# Reviewing a nanobody interface with a polyketide cyclase

A glutamate, the only acidic residue in a largely nonpolar site, marks this part of a polyketide cyclase from Gammaproteobacteria. All structures and binding effects described here came from computation rather than measurement.

Target sequence: MLVFEHDFEVSALVVWRVIGTPNRVDWVPGVESCDLDGNVRTLDLPGAGTIQERIVTLDSEAYRLVYQCISSPMPLEHHEASMQLMVIAPNRCQLRWQAEIRPTAFEPFLQDSMQGALQQLLEVVAKEAASVTD

Starting nanobody: QVQLVESGGGMVQPGGSLRLSCAASGFTVSDYLMSWVRRAPGKGPEWVSYISGSGGTTDYADSVKGRFTISRDNAKNTLYLQMNSLKPEDTALYYCARLIFDGLGALGGIWGQGTQVTVSS

This is the structural model for those sequences.
């Protein structure tokens, strides 16, 4: 089980505009495009194929997203991830981003990719927050 | 043009050995997580082993630990799988893969065409 936690100095609504839009992938390194059809998103990874993920939970009142990889060019036994925002104050929230992957041998590599995505998320959220104040 | 070309498969008796090769072009193998994956007749793909981009970390599926060794030659841009003590259940089409995790936690990859390994008495 991988767990990432980060405190944002912006409202939960601003962060949720980014992570709570399942086909928005401008914050995700390595993903060129994403089509959402019903509760399944199709991610295009240039040079690495296409991946389908099921959106298991999308709860904009609770700020909770749960997704699973259901189709991949690589043999995964299991993958499920969740992103949860906790409101701390009107202009402050905490993200808890969890992932489970089997075979568990893949965890260190998934950790590295999620850490890189978190860094890009911080940049995109900062831009989102700035555009709201204008 | 990323390409992966596997070779070195063939027929071998139980207890025998084979060395598989994966020639890579269009990218540097030492920059990526590389893996061997196999598909037995009538079965889905099964992970066999991987080697980290820095060349420091390797791991294996339990079914092949102690018998198979993954390695690479950076000068030749080539990945290898040394297979010893082969068993009939190792019979499969073996693929070399360049693994890419997207930042959402999903795993993508590029596969070669595969090389057939057949273990039979």
């Amino acid at each position: 089980m991988l767990v990432f936690e980060h405190d944002f100095e912006v409202s939960a609504l601003v962060v949720w505009r980014v992570i709570g839009t399942p086909n928005r992938v401008d914050w995700v390194p390595g993903v060129e495009s994403c089509d959402l059809d019903g509760n399944v998103r199709t991610l295009d990874l240039p040079g690495a194929g296409t991946i389908q993920e099921r959106i298991v939970t999308l709860d904009s009142e609770a700020y909770r997203l749960v997704y699973q990889c259901i189709s991949s060019p690589m043999p995964l036994e299991h993958h499920e991830a969740s992103m949860q925002l906790m409101v701390i104050a009107p202009n402050r929230c905490q993200l808890r981003w969890q992932a489970e992957i089997r075979p568990t041998a893949f965890e260190p590599f998934l950790q590295d990719s999620m850490q890189g995505a978190l860094q890009q998320l911080l940049e995109v959220v900062a831009k989102e927050a700035a555009s709201v104040t204008d | 043009q990323v390409q992966l070309v596997e070779s070195g498969g063939g027929m071998v008796q139980p207890g025998g050995s084979l060395r598989l090769s994966c020639a890579a072009s269009g990218f540097t193998v030492s920059d990526y997580l590389m893996s061997w994956v196999r598909r037995a007749p009538g079965k889905g793909p099964e992970w066999v082993s991987y080697i980290s981009g820095s060349g420091g970390t390797t791991d294996y599926a339990d079914s092949v630990k102690g018998r198979f060794t993954i390695s690479r030659d950076n000068a030749k841009n080539t990945l290898y799988l040394q297979m010893n003590s082969l068993k009939p259940e190792d019979t499969a089409l073996y693929y070399c893969a360049r693994l890419i995790f997207d930042g959402l936690g999903a795993l993508g990859g590029i596969w070669g065409q595969g090389t057939q390994v057949t273990v039979s008495s």

Numbering runs sequentially along each chain, not by an antibody scheme. At the start, the binder's CDR3 loop made most of the contacts, placing its Asp102 near that glutamate, target Glu53. CDR1 and CDR2 met the target helix bearing Phe109, while framework tryptophans reached target Met74 and Pro75. Each trial altered the template, meaning the best design so far.

## 1. L104D

The L104D variant was expected to be a weaker binder than the starting design. In CDR3, Leu104 had nestled against target Trp27, Val28, Leu43 and Tyr67, with a backbone hydrogen bond to Tyr67. The variant could not be placed reliably, plausibly because a carboxylate is costly to bury among such hydrophobic neighbours.

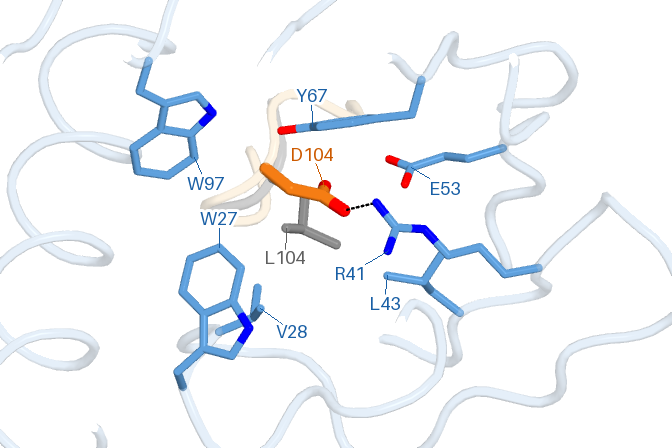
L104D beside target Trp27, Val28, Leu43 and Tyr67, with the old side chain gray, the new one orange and target residues blue. These views use one predicted model apiece and draw its polar contacts as dashes; only those that persist from model to model count as bonds in the text.

## 2. I100R

I100R had a positive predicted effect and entered the template. In CDR3, Ile100 had only grazed target Leu45 and Ala48. Arginine lay against both and against Gly30, hydrogen-bonding to the target backbone at Gly30 and Pro46. Its long stem and polar tip probably suited these loops. Binder Arg98 also gained a bond to target Gly47, although binder Asp102 and Ile110 lost some packing.

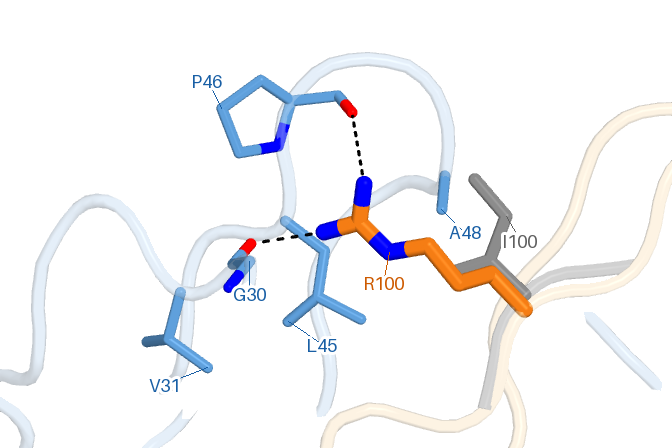
I100R with target Gly30, Leu45, Pro46 and Ala48.

## 3. R100A

For R100A, the predicted effect was negative, so arginine stayed. No dependable pose emerged, but a methyl group could not reproduce arginine's hydrogen bonds to target Gly30 and Pro46, and presumably offered less packing too.

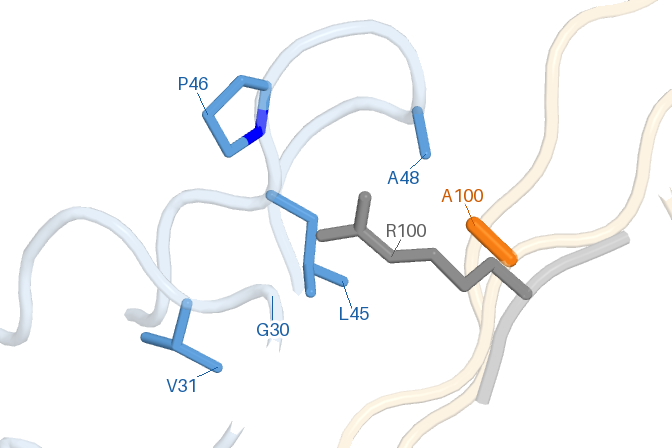
R100A with target Gly30, Leu45, Pro46 and Ala48.

## 4. D102P

D102P was expected to make a far weaker binder. In CDR3, Asp102 had touched target Leu45 and sat near the like charge of Glu53. Proline removed that charge, yet the variant had no convincing pose. Its ring restricts the backbone and eliminates an amide hydrogen, which may have disrupted the loop.

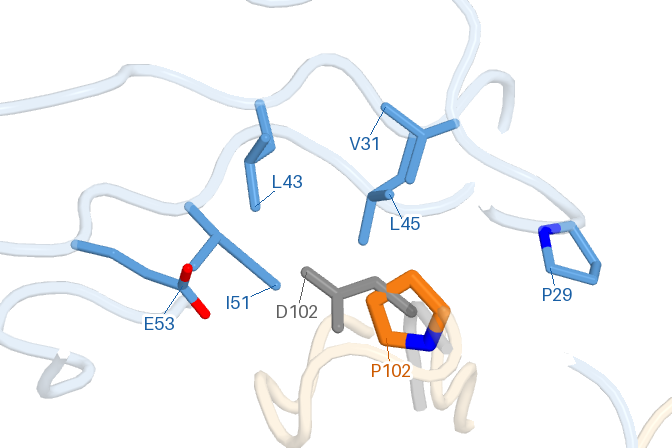
D102P near target Leu45, Ile51 and Glu53.

## 5. L99N, F101Y and G109W

Together, L99N, F101Y and G109W had a strongly negative predicted effect. In the template's CDR3, Leu99 had rested on target Met74, Phe101 had occupied a hydrophobic patch, and Gly109 had shared a backbone hydrogen bond with target Ala48. Added polarity or bulk could have hurt, but the pose was uncertain and no single substitution could be blamed.

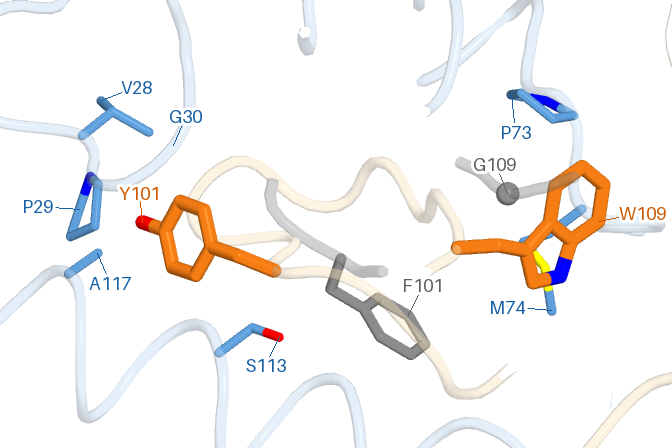
F101Y and G109W with target Val28, Pro29, Pro73, Met74 and Ser113.

## 6. F101Y

F101Y alone was expected to give a much weaker binder. Binder Phe101 had contacted target Ile101, Phe106, Phe109 and Leu110. The variant lacked a trustworthy pose, suggesting that this patch had neither room nor a partner for tyrosine's hydroxyl. This substitution could have accounted for the previous loss.

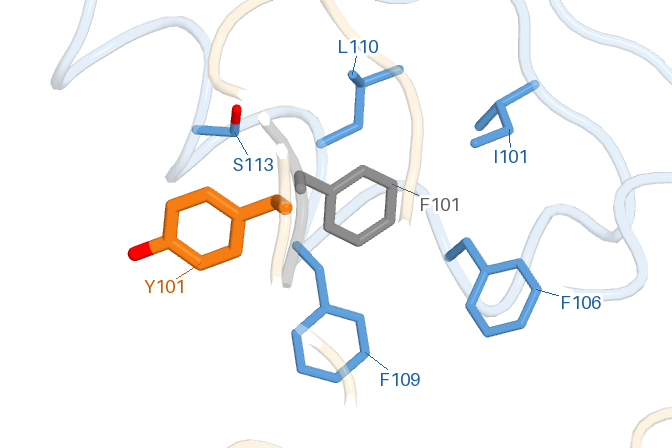
F101Y among target Ile101, Phe106, Phe109 and Leu110.

## 7. F101M, A106G and L107M

Combining F101M, A106G and L107M in CDR3 had a large positive predicted effect, and all three joined the template. Binder Met101 kept target Ile101, Phe109 and Leu110 as partners, trading Phe106 for Ser113. Binder Gly106 gave up alanine's packing against target Ile51 and Cys69. Binder Met107 retained leucine's contacts with target Met74, Leu76 and Phe106, while its backbone hydrogen bond moved from Ser72 to Met74.

Elsewhere, the bond to target His79 passed from binder Gly105 to Leu104, binder Trp111 reached target Pro73, and binder Arg100 lost its bond to target Pro46. Greater flexibility may have let the loop settle better, although the individual contributions remained unresolved.

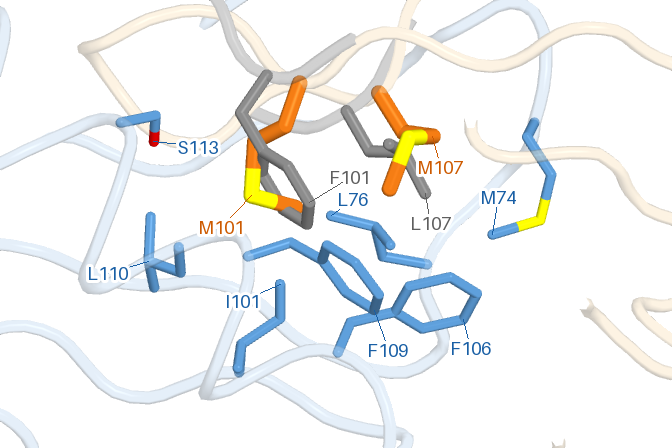
L107M and F101M with target Met74, Leu76, Ile101, Phe106 and Phe109.

## 8. Y50V

With Y50V, the design was expected to be a far weaker binder. In CDR2, Tyr50 had covered target Ala105, Phe106 and Phe109 and hydrogen-bonded to the Ala105 backbone. Valine reached only Phe106, and binder Met101 lost contact with target Ile101. The short side chain apparently could replace neither the ring nor its hydroxyl.

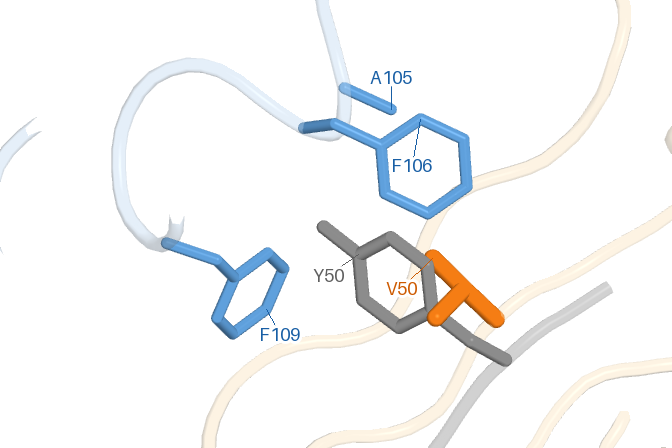
Y50V beside target Ala105, Phe106 and Phe109.

## 9. G108N

The predicted effect of G108N was strongly negative. In CDR3, Gly108 had lightly brushed target Leu45, Ala48, Ile51 and Pro73. No reliable pose was found; a polar amide may have suited those nonpolar surroundings poorly, or the loop may have needed glycine's backbone freedom.

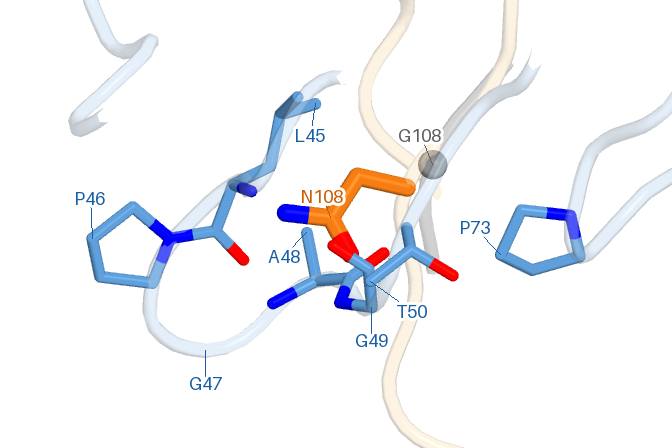
G108N laid onto the template's pose, near target Leu45, Ala48 and Pro73.

## 10. D59N, G105K and G108N

A variant carrying D59N, G105K and G108N was expected to be a much weaker binder. In CDR2, Asp59 had touched target Ala105, while Gly105 in CDR3 had skimmed target Leu76, His79, Ile101 and Leu110. Lysine might have been hard to accommodate there, but the pose was unresolved. Because G108N had been damaging alone, its companions could not be judged.

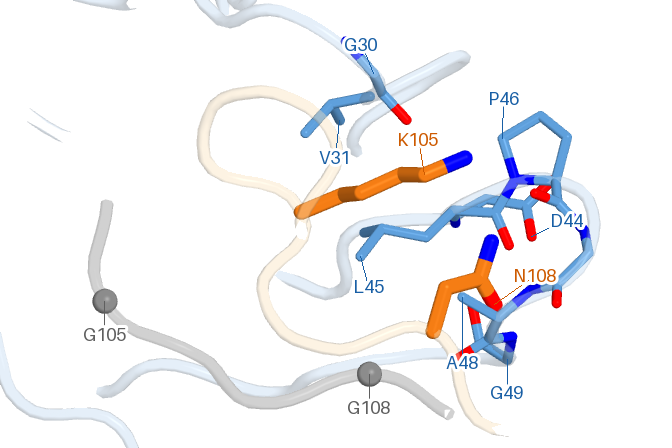
G105K and G108N laid onto the template's pose, with target Gly30, Val31, Leu45 and Ala48.

## 11. G103A

G103A was expected to yield a stronger binder and was carried forward. In CDR3, Gly103 had made only glancing contacts, including with target Val28, Trp97 and Ser113. Alanine packed against Ser113, perhaps filling a small gap. Binder Met101 gained target Phe106 as a partner and binder Met107 gained a backbone bond to target Ser72, while losses included the bond from binder Leu104 to target His79.

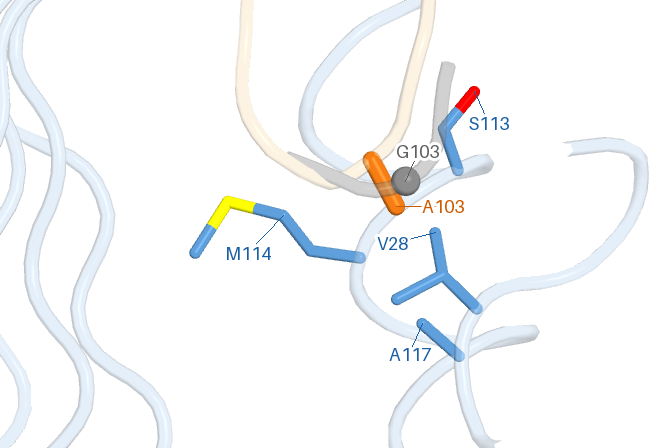
G103A with target Val28, Ser113, Met114 and Ala117.

## 12. G109S

G109S had a large negative predicted effect. Serine preserved this CDR3 position's backbone hydrogen bond with target Ala48. Farther away, framework contacts shifted, with binder Trp47 leaving target Pro103 and Ala105 for Pro75. The contacts did not explain the size of the loss.

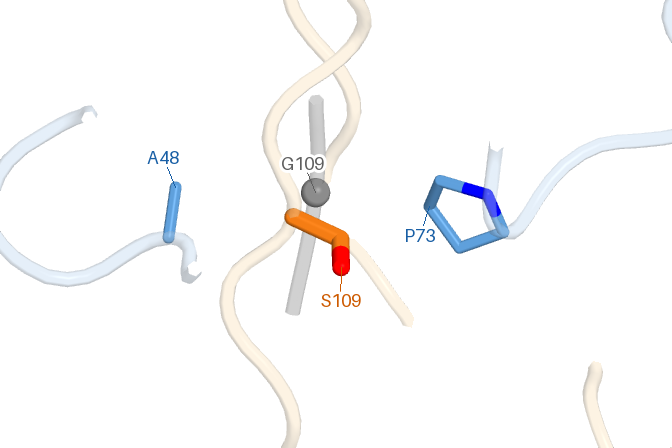
G109S beside target Ala48 and Pro73.

## 13. A103V

A103V left predicted binding essentially unchanged, and the template kept alanine. Valine still touched target Ser113 and also reached Val28, Trp97 and Ala117. There was apparently room for a branched side chain, but extra contact brought no clear advantage.

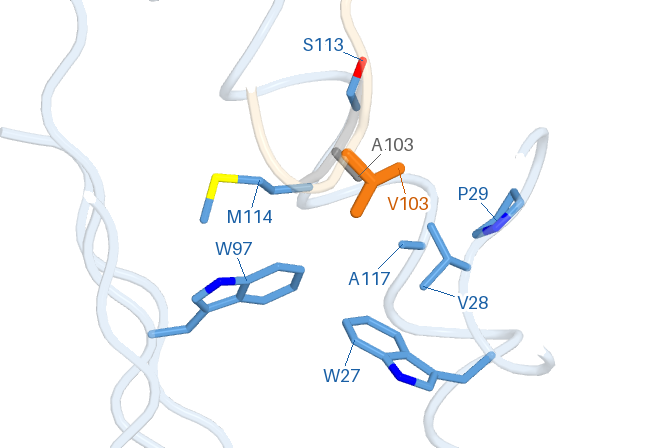
A103V among target Val28, Trp97, Ser113 and Ala117.

## 14. G109A

The predicted effect of G109A was about neutral, so glycine remained. Alanine kept the backbone bond with target Ala48 and added packing against Pro73. Since a methyl group was tolerated, serine's penalty more likely came from its hydroxyl than from losing glycine.

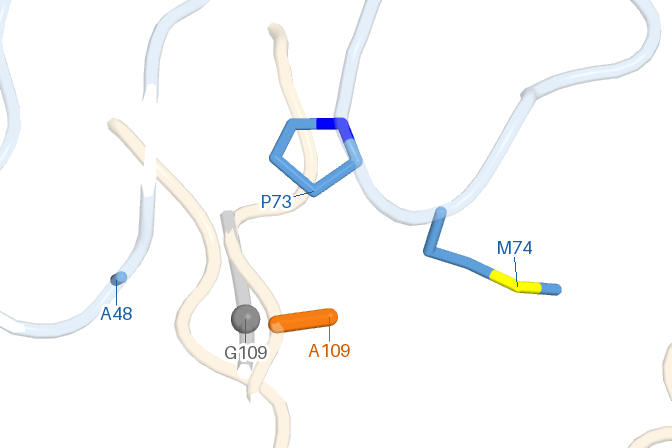
G109A beside target Ala48, Pro73 and Met74.

## 15. S52D, R100L and A103L

S52D, R100L and A103L together were expected to produce a far weaker binder. In CDR2, Ser52 had touched target Phe109, an unpromising neighbour for a negative charge. Binder Leu100 could not supply arginine's bond to target Gly30, and binder Leu103 may have outgrown the space beside target Ser113. Without a credible pose or separate trials, these remained possibilities.

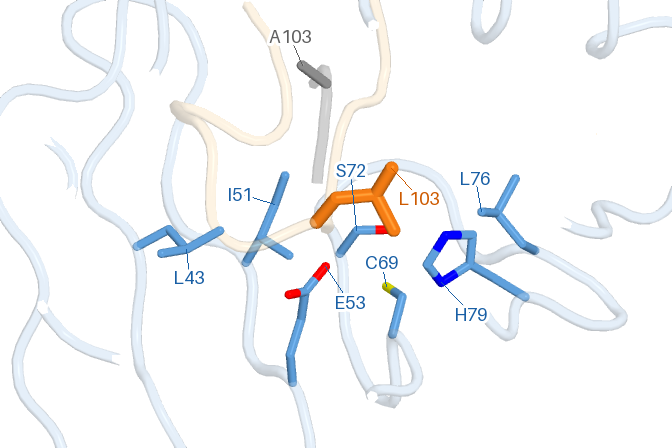
A103L laid onto the template's pose, with target Leu43, Ile51, Glu53 and His79.

## 16. G108I

G108I had a negative predicted effect. Isoleucine pressed against target Leu45, Ala48, Ile51 and Pro73, which glycine had scarcely reached. However, binder Arg100 lost its bond to target Gly30 and its packing against Gly30 and Leu45. As with asparagine, a larger side chain may have disturbed the loop's fit.

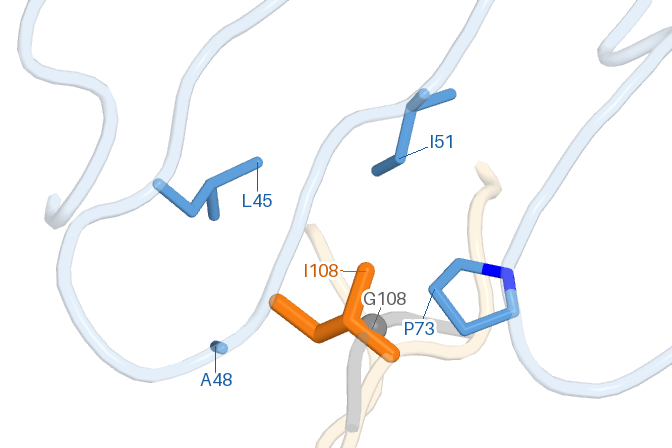
G108I among target Leu45, Ala48, Ile51 and Pro73.

## The resulting design and the target's preferences

The best design came from trial 11 and carried I100R, F101M, G103A, A106G and L107M. It was expected to be a far stronger binder than the starting nanobody, and its interface was modelled with confidence.

Final sequence: QVQLVESGGGMVQPGGSLRLSCAASGFTVSDYLMSWVRRAPGKGPEWVSYISGSGGTTDYADSVKGRFTISRDNAKNTLYLQMNSLKPEDTALYYCARLRMDALGGMGGIWGQGTQVTVSS

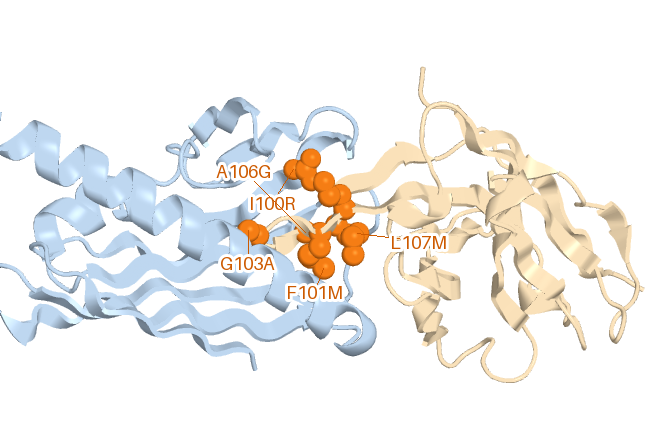
The whole final complex, with the target pale blue, the binder pale orange and side chains differing from the start as orange spheres.

The predictions favored a mostly hydrophobic CDR3, with binder Leu104 against target Trp27 and Tyr67, binder Met101 against the target's Phe106 and Phe109, and binder Met107 beside target Met74. The binder's two methionines were supported only as a set with Gly106. Hydrogen bonds to the target backbone accompanied this packing, notably from binder Arg100 and Tyr50, whose long side chains could both pack and bond.

Between these anchors, the predictions favored small binder residues: alanine or valine at 103, glycine at 108, and glycine or alanine at 109. They argued against aspartate at 104, proline at 102, tyrosine at 101, serine at 109, added bulk at 108, and shortening Tyr50 or Arg100.